The target is a DUF5655 domain-containing protein from Nonomuraea.

Target sequence: MDSWTVERHLDGKSAEVVGLYHRFIELAEGCGPFGYAVSKSAIVLKGTRRGFAGVVPGATGLKGFFDLRREVSDRRISRCDPYTKRLFVAQWSVSSAGDLDDEFAGWLREAYAVGQGAHLQGPPLR

Starting nanobody, numbered sequentially along the chain: QVQLQESGGGLVQAGGSLRLSCAASGQTFSDYSMGWFRQAPGKEREFVALILSWFYPEYYADSVQGRFTISRDNAETTVYLQMNSLKPEDTAVYYCAAVSRNGRLLEESFAYWGQGTQVTVSS

The predicted pose of the binder on its target:
């Protein structure tokens, strides 16, 4: 059984990508406390109710996802699909610190709220 | 066209584990996103887990998050569902399903379905 860690995901990545990852984590820490669930697939950030975001360091940047209560559209979002009665998954990529702007931080904050169970209050999306 | 066959269901005590398999045959397995759904008696079929063909992270229903793990083996053309910490409310027929990579991810978009495998969790 392979054991995956954050360090293993960052191993071999450029200083720029490692820096970008740490900047992403700083934004997540600004939302509040969270845990990790690290697998081969991704570094997943967990709130009290569920995972809410994932990040995959790559050769030139980061790829990831947010669980969100709404559809979002942006040059950084490759797909945003409903996948449960209550959630969309937004798939994103970033390649520079400038991509981690206030709008991106806003999406991460919305995802954090999903991690804390915000989407379970009120009627389903459908 | 893809044909799907689930296996690995059975009777298990609460707190126990089971691993379901979904063997796929037909064209181009790697082009399909794969999902597990389940249906308990008298209830609507519900989403359980999803693994995409083009992006690695897996997605889960709220009720199974942290307990279930979906995975795929493209060389074996097989999808797995590892179910841990099972509860009586997990009792259901579990279905494997497939959607092409261009398809939407909701249940009604999945074009190919297995016959189902029964999982029964006793208290």
């Amino acid at each position: 059984m392979d054991s995956w860690t954050v360090e293993r995901h960052l191993d071999g990545k450029s200083a720029e990508v490692v820096g970008l990852y740490h900047r992403f984590i700083e934004l997540a820490e600004g939302c509040g406390p969270f845990g990790y669930a690290v697998s081969k697939s991704a570094i997943v950030l967990k709130g009290t109710r569920r995972g809410f975001a994932g990040v995959v360091p790559g050769a030139t940047g980061l790829k990831g996802f947010f669980d969100l209560r709404r559809e979002v559209s942006d040059r950084r979002i490759s797909r945003c699909d409903p996948y449960t009665k209550r959630l969309f998954v937004a798939q994103w990529s970033v390649s520079s610190a400038g991509d981690l702007d206030d709008e991106f931080a806003g999406w991460l904050r919305e995802a954090y709220a999903v991690g804390q169970g915000a989407h379970l209050q009120g009627p389903p999306l459908r | 066209q893809v044909q799907l066959q689930e296996s690995g269901g059975g009777l298990v005590q609460a707190g126990g584990s089971l691993r379901l398999s979904c063997a796929a045959s037909g064209q181009t397995f790697s082009d399909y996103s794969m999902g597990w759904f389940r249906q308990a008696p008298g209830k609507e079929r519900e989403f359980v887990a999803l693994i995409l063909s083009w992006f690695y992270p897996e997605y889960y229903a709220d009720s199974v998050q942290g307990r279930f793990t979906i995975s795929r083996d493209n060389a074996e053309t097989t999808v797995y569902l590892q179910m841990n910490s099972l509860k009586p409310e997990d009792t259901a027929v579990y279905y494997c399903a497939a959607v092409s990579r261009n398809g939407r991810l909701l249940e009604e978009s999945f074009a190919y379905w297995g016959q189902g495998t029964q999982v029964t969790v006793s208290s």

All structures and binding effects described here come from computation, not from measurement.

## Mutant 1: Tyr56Phe

When Tyr56Phe is applied, predicted binding stays about the same. Without its hydroxyl, this CDR2 ring leaves the target's Ser41 and settles against target residues Ala42, Val56, Lys63 and Gly64. Either aromatic side chain seems to find an acceptable seat, and the starting design remains the incumbent.

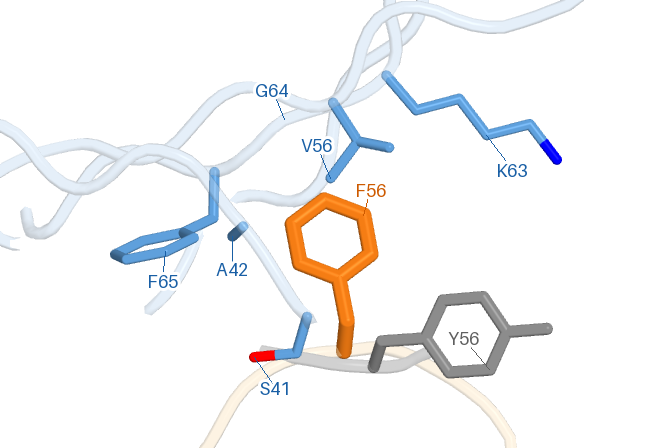
Tyr56Phe, with the old side chain in gray, the new in orange, and target residues including Ser41, Ala42, Val56 and Lys63 in blue. Only one of the repeated predictions is pictured each time, with dashes for its possible hydrogen bonds; only those that persist from model to model count as bonds in the text.

## Mutant 2: Asn102Arg

For Asn102Arg, the affinity prediction points up. Neither asparagine nor arginine holds a stable contact with the target from this CDR3 position, so the contacts do not explain the gain. The mutant becomes the incumbent, and Arg102 is carried forward.

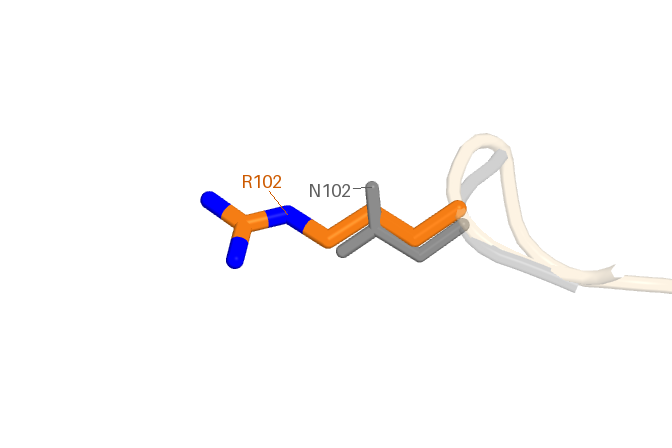
Asn102Arg in the binder, with no target residue near enough to draw.

## Mutant 3: Leu52Met

The Leu52Met variant is predicted to lose affinity. This CDR2 residue only grazes the target's Gln91, before and after. My inference is that branched leucine supports the shape of its own loop better than flexible methionine does, though the contacts do not show this. Leu52 stays.

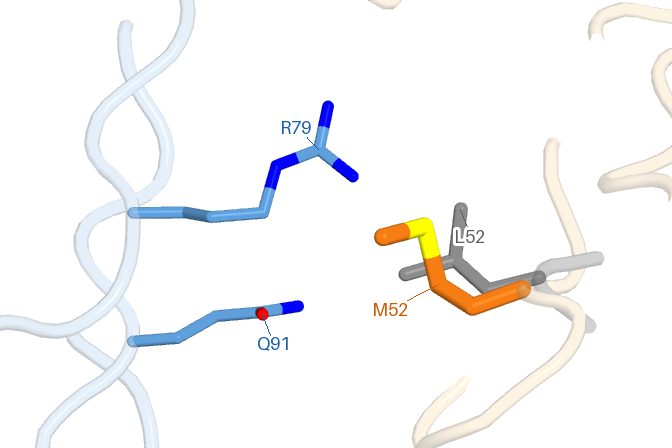
Leu52Met beside the target's Arg79 and Gln91.

## Mutant 4: Gly103Asn and Leu105Tyr

Gly103Asn with Leu105Tyr, both in CDR3, is flagged for a large predicted loss of affinity. Asn103 keeps the backbone hydrogen bond to the target's Arg79. Where Leu105 rests on the target's Asp81, tyrosine lies against target residues Arg79, Asp81, Tyr83 and Val89 and hydrogen bonds to Arg79 and Gln91.

Meanwhile, the binder's Trp54 loses its hold on that same Arg79 and Gln91, and its neighbor Phe55 leaves the target's Lys63. The tyrosine may be competing with the tryptophan, but the effects of the two mutations cannot be separated. Neither is kept.

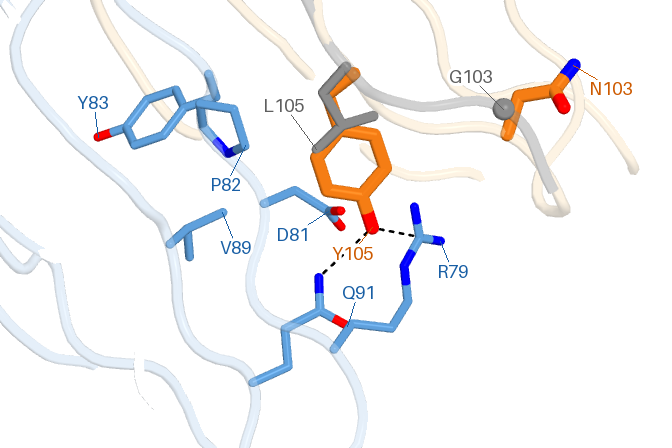
Gly103Asn and Leu105Tyr among target residues including Arg79, Asp81, Tyr83, Val89 and Gln91.

## Mutant 5: Phe55Pro

If we introduce Phe55Pro, the model gives looser binding. The CDR2 phenylalanine lies against the target's Val56, Lys63 and Gly64, whereas proline finds no lasting partner. Next door, the binder's Trp54 also loses its contacts with the target's Arg79 and Gln91. Proline restricts the backbone and removes an amide hydrogen, so it plausibly distorts the loop that presents the tryptophan. The incumbent stands.

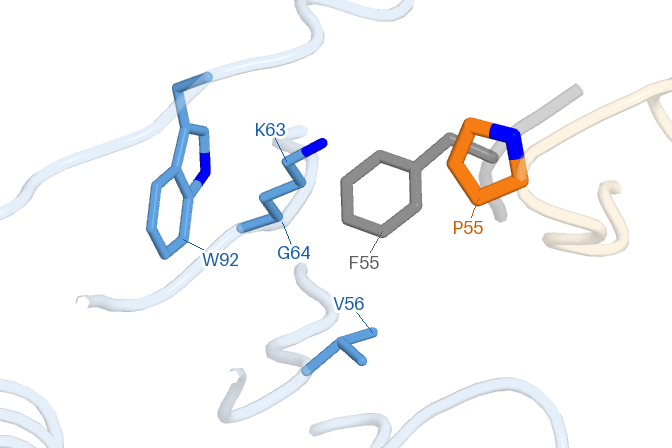
Phe55Pro with the target's Val56, Lys63, Gly64 and Trp92.

## Mutant 6: Leu106Gly

With Leu106Gly applied, binding is expected to be greatly reduced. This CDR3 leucine sits against the rings of the target's Pro82 and Tyr83, a natural place for a hydrophobic side chain. With glycine, the model cannot settle on a reliable bound arrangement, so I cannot describe new contacts. Lost nonpolar packing and a floppier loop could both contribute. Leu106 is retained.

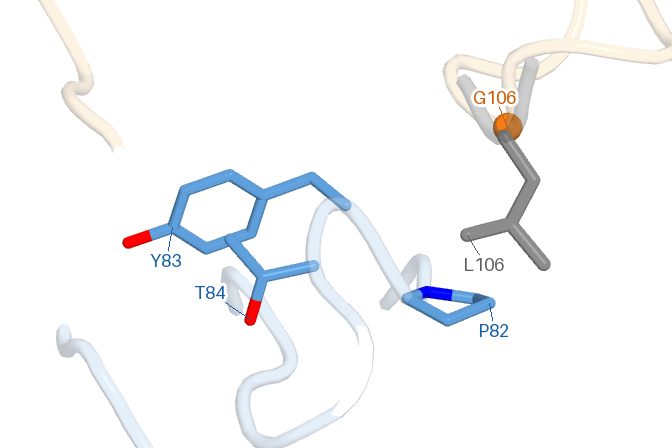
Leu106Gly near the target's Pro82, Tyr83 and Thr84.

## Mutant 7: Tyr56Asn

When Tyr56Asn is applied, modelled binding weakens sharply. In the current incumbent, the tyrosine leans on the target's Phe65. Asparagine exchanges that for a backbone hydrogen bond to the target's Ser41. The binder's Trp54 again lets go of the target's Arg79 and Gln91, and a salt bridge between binder Glu44 and target Lys85 disappears. Since phenylalanine is tolerated here, the ring seems to matter more than the polar group. The mutation is dropped.

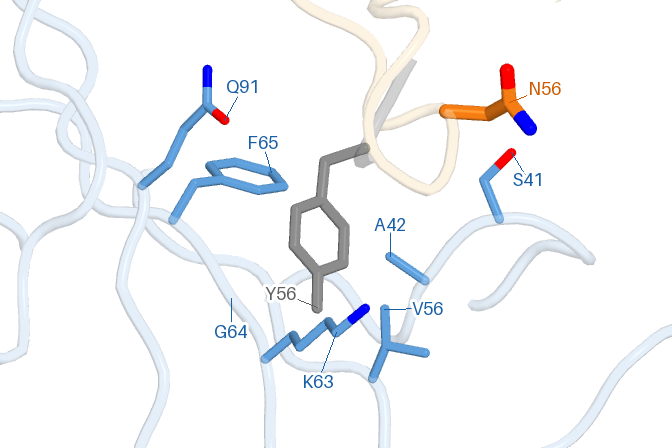
Tyr56Asn amid target residues including Ser41, Phe65 and Gln91.

## Mutant 8: Tyr56Phe and Tyr59Met

For Tyr56Phe together with Tyr59Met, predicted affinity goes up. Phe56 keeps the contact with the target's Phe65 and adds target residues Ala42, Val56, Lys63 and Gly64, a largely nonpolar patch that should suit a bare ring. Further along CDR2, Met59 retains the tyrosine's packing against the target's Tyr83 and Val89, but gives up the target's Phe65 and the hydrogen bond to its Gln91. Elsewhere, binder Asp62 reaches target Leu120, and binder Phe55 leaves target Val56.

Tyr56Phe alone is neutral in the starting design, but Tyr59Met has no separate test, so the credit belongs to the pair. Both enter the incumbent.

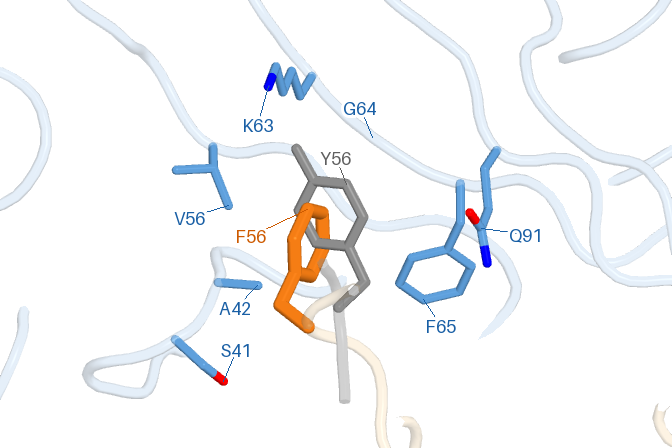
Tyr56Phe with target residues including Ala42, Val56, Lys63, Gly64 and Phe65.

## Mutant 9: Pro57Val and Arg104Ala

The variant carrying Pro57Val and Arg104Ala is expected to roughly keep the incumbent's affinity. In CDR2, valine meets the target's Phe65 as proline does, one compact nonpolar residue standing in for another. In CDR3, Arg104 has no persistent partner, and alanine only brushes the target's Arg79.

The binder's Trp54 shifts its packing from the target's Arg79 to its Lys63, Gly64 and Gln91, while binder Phe55 surrenders the latter two. This looks like contact redistributed without net benefit, and the incumbent is unchanged.

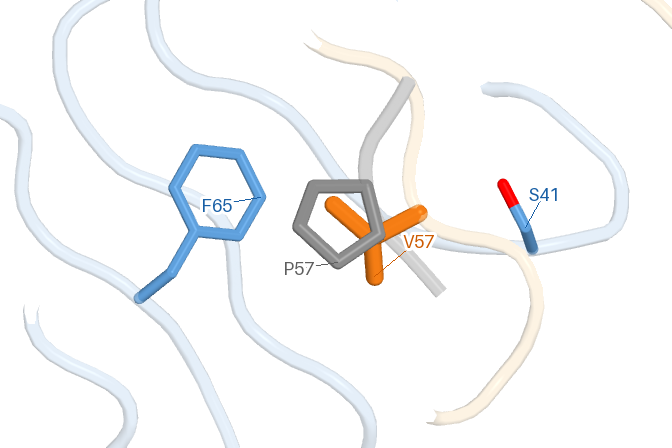
Pro57Val beside the target's Ser41 and Phe65.

## Mutant 10: Leu52Val and Leu105Phe

The prediction flags Leu52Val with Leu105Phe as an affinity loss. The shorter Val52 loses leucine's faint touch on the target's Gln91. Phe105 keeps the target's Asp81 and Tyr83 and extends to its Arg79 and Val89.

CDR2 rearranges as well: binder Phe55 moves from target Gly64 and Gln91 to target Val56, and binder Phe56 trades target Ala42 for Gln91, leaving Ala42 to binder Pro57. Weaker loop support at 52 or crowding from 105 could be responsible, and neither mutation is carried forward.

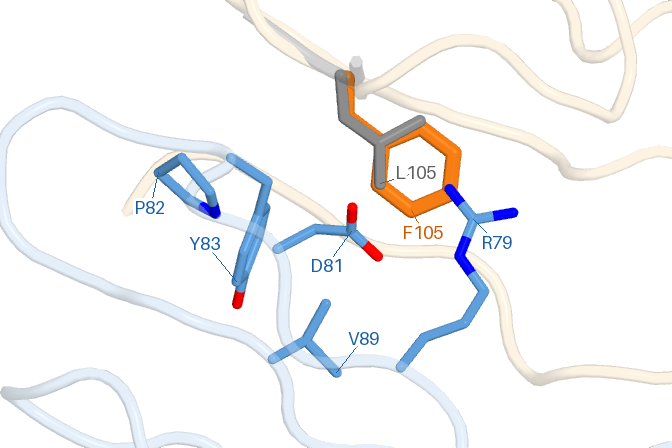
Leu105Phe with the target's Arg79, Asp81, Pro82, Tyr83 and Val89.

## Mutant 11: Arg101Lys

If we introduce Arg101Lys, we see essentially steady binding in the model. This CDR3 residue hydrogen bonds to the target's Arg79 through the backbone, and lysine preserves both that bond and the positive charge. With no clear gain, Arg101 stays.

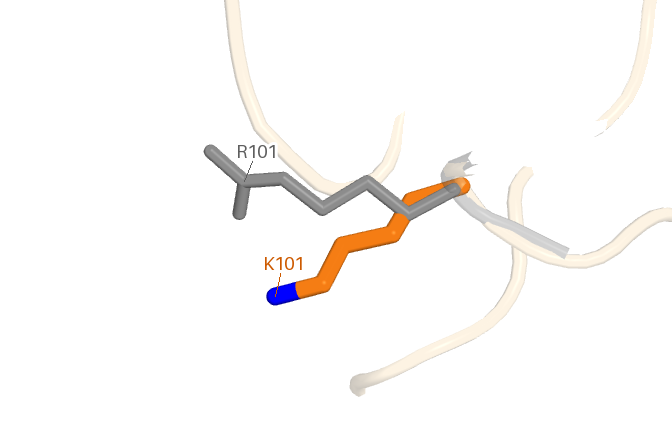
Arg101Lys in the binder, with no target residue within drawing range.

## Mutant 12: Arg104Gly

With Arg104Gly applied, predicted binding is about maintained. Arg104 forms a salt bridge with the target's Asp81 in the starting design, but it has no stable target contact in the incumbent, and neither does glycine. The binder's Leu106 picks up the target's Arg126 without evident benefit. The side chain at 104 appears dispensable, though the incumbent keeps it.

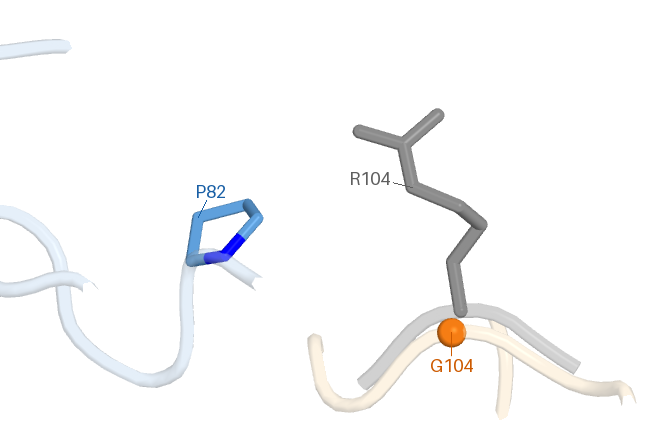
Arg104Gly near the target's Pro82.

## Mutant 13: Leu52Phe

When Leu52Phe is applied, the hold on the target is predicted to weaken greatly. Phenylalanine, like leucine, scarcely reaches the target's Gln91, but the nanobody shifts on the surface. Binder Phe55 loses target Gly64, and binder Phe56 loses target Ala42 and Val56. I suspect the ring is too bulky for this position and pushes its CDR2 neighbors out of place. Leucine is kept.

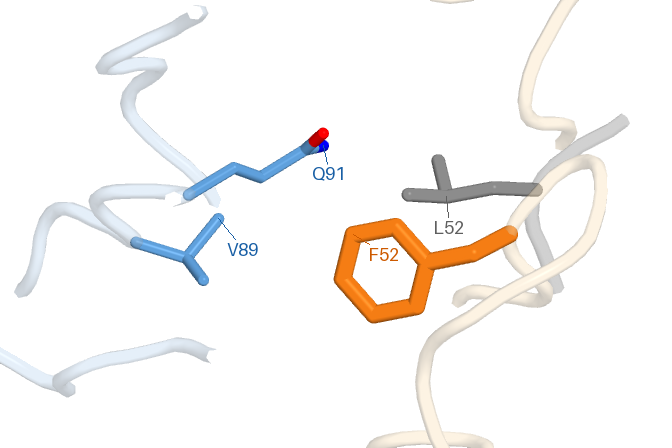
Leu52Phe beside the target's Val89 and Gln91.

## Mutant 14: Arg101Ser and Arg104Gly

For Arg101Ser plus Arg104Gly, computed affinity is about flat. Ser101 still makes the backbone hydrogen bond to the target's Arg79, position 104 remains unengaged, and binder Phe56 adds a contact with target Ser41. Removing two positive charges at so little cost suggests that neither arginine side chain does much for this interface. The incumbent holds.

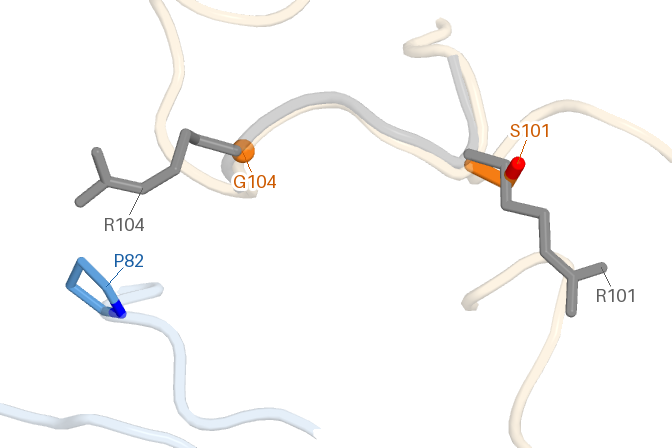
Arg101Ser and Arg104Gly with the target's Pro82.

## Mutant 15: Phe55Tyr

The Phe55Tyr variant is predicted to gain affinity. Phenylalanine rests against the target's Gly64 and Gln91, yet tyrosine merely skims Gln91, against which the binder's Pro57 now packs. The hydroxyl may favor a more exposed position for the ring and let the loop settle, but the contacts offer no clear explanation. Tyr55 joins the incumbent.

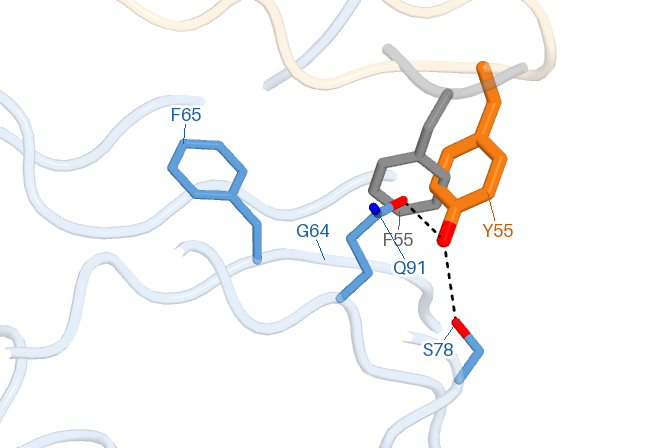
Phe55Tyr with the target's Gly64, Phe65, Ser78 and Gln91.

## Mutant 16: Trp54Ser

Trp54Ser is flagged for a large drop in predicted affinity. The CDR2 tryptophan lies against the target's Arg79 and Gln91 and hydrogen bonds to the latter. An indole suits such long polar side chains, offering both a broad face and a hydrogen bond donor. Serine keeps none of these contacts, which probably accounts for much of the loss, and binder Asp62 also stops packing against target His119. Trp54 stays.

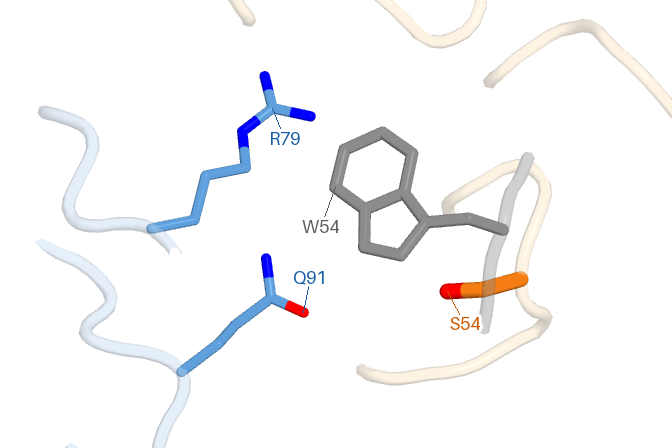
Trp54Ser beside the target's Arg79 and Gln91.

## Mutant 17: Leu52Met

If we introduce Leu52Met into the present incumbent, modelled binding again loosens. Both side chains make only glancing contact with the target's Gln91. Binder Met59 gains target Phe65, while binder Pro57 loses target Gln91. The same outcome in two backgrounds supports the idea that leucine's shape helps organize CDR2, and the mutation is discarded.

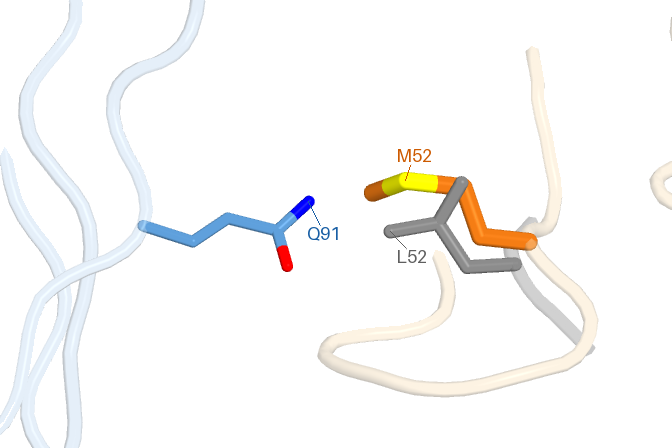
Leu52Met next to the target's Gln91.

## The resulting design

The best design overall is mutant 15, which carries Phe55Tyr, Tyr56Phe, Tyr59Met and Asn102Arg. It is predicted to bind far better than the starting nanobody, and its interface is modelled with confidence.

Final sequence: QVQLQESGGGLVQAGGSLRLSCAASGQTFSDYSMGWFRQAPGKEREFVALILSWYFPEMYADSVQGRFTISRDNAETTVYLQMNSLKPEDTAVYYCAAVSRRGRLLEESFAYWGQGTQVTVSS

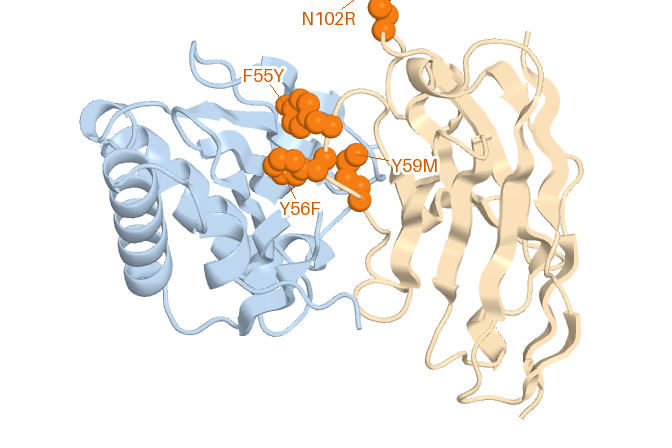
The whole final complex, with the target in pale blue, the binder in pale orange, and side chains that differ from the start as orange spheres.

## What this target wants from a binder

The predictions favor three anchors on the binder: tryptophan at 54 against the target's Arg79 and Gln91, an aromatic ring at 56 on the patch around the target's Ala42, Val56 and Phe65, and a hydrophobic side chain such as leucine at 106 on the target's Pro82 and Tyr83. Phe56 does well paired with Met59, which covers the target's Tyr83 and Val89. They also favor Leu52, Tyr55 and Arg102 in the binder, although these make little or no direct contact.

Framework contacts appear in both the starting and final designs: binder Phe47 meets target Tyr83 and Thr84, and binder Tyr60, Asp62 and Gln65 gather at target Arg50, with Asp62 also bonding to target His119. No mutation tests their importance. There is latitude at binder positions 101, which bonds through its backbone, and 104, and valine appears acceptable at 57.

The predictions argue against shrinking the anchors, putting proline at 55, or replacing Leu52. Aromatic residues at 105 also deserve caution, although they appear only in double mutants. Both touch more of the target than leucine does while predicted binding falls, so a new contact is best judged alongside what happens to the CDR2 contacts already in place.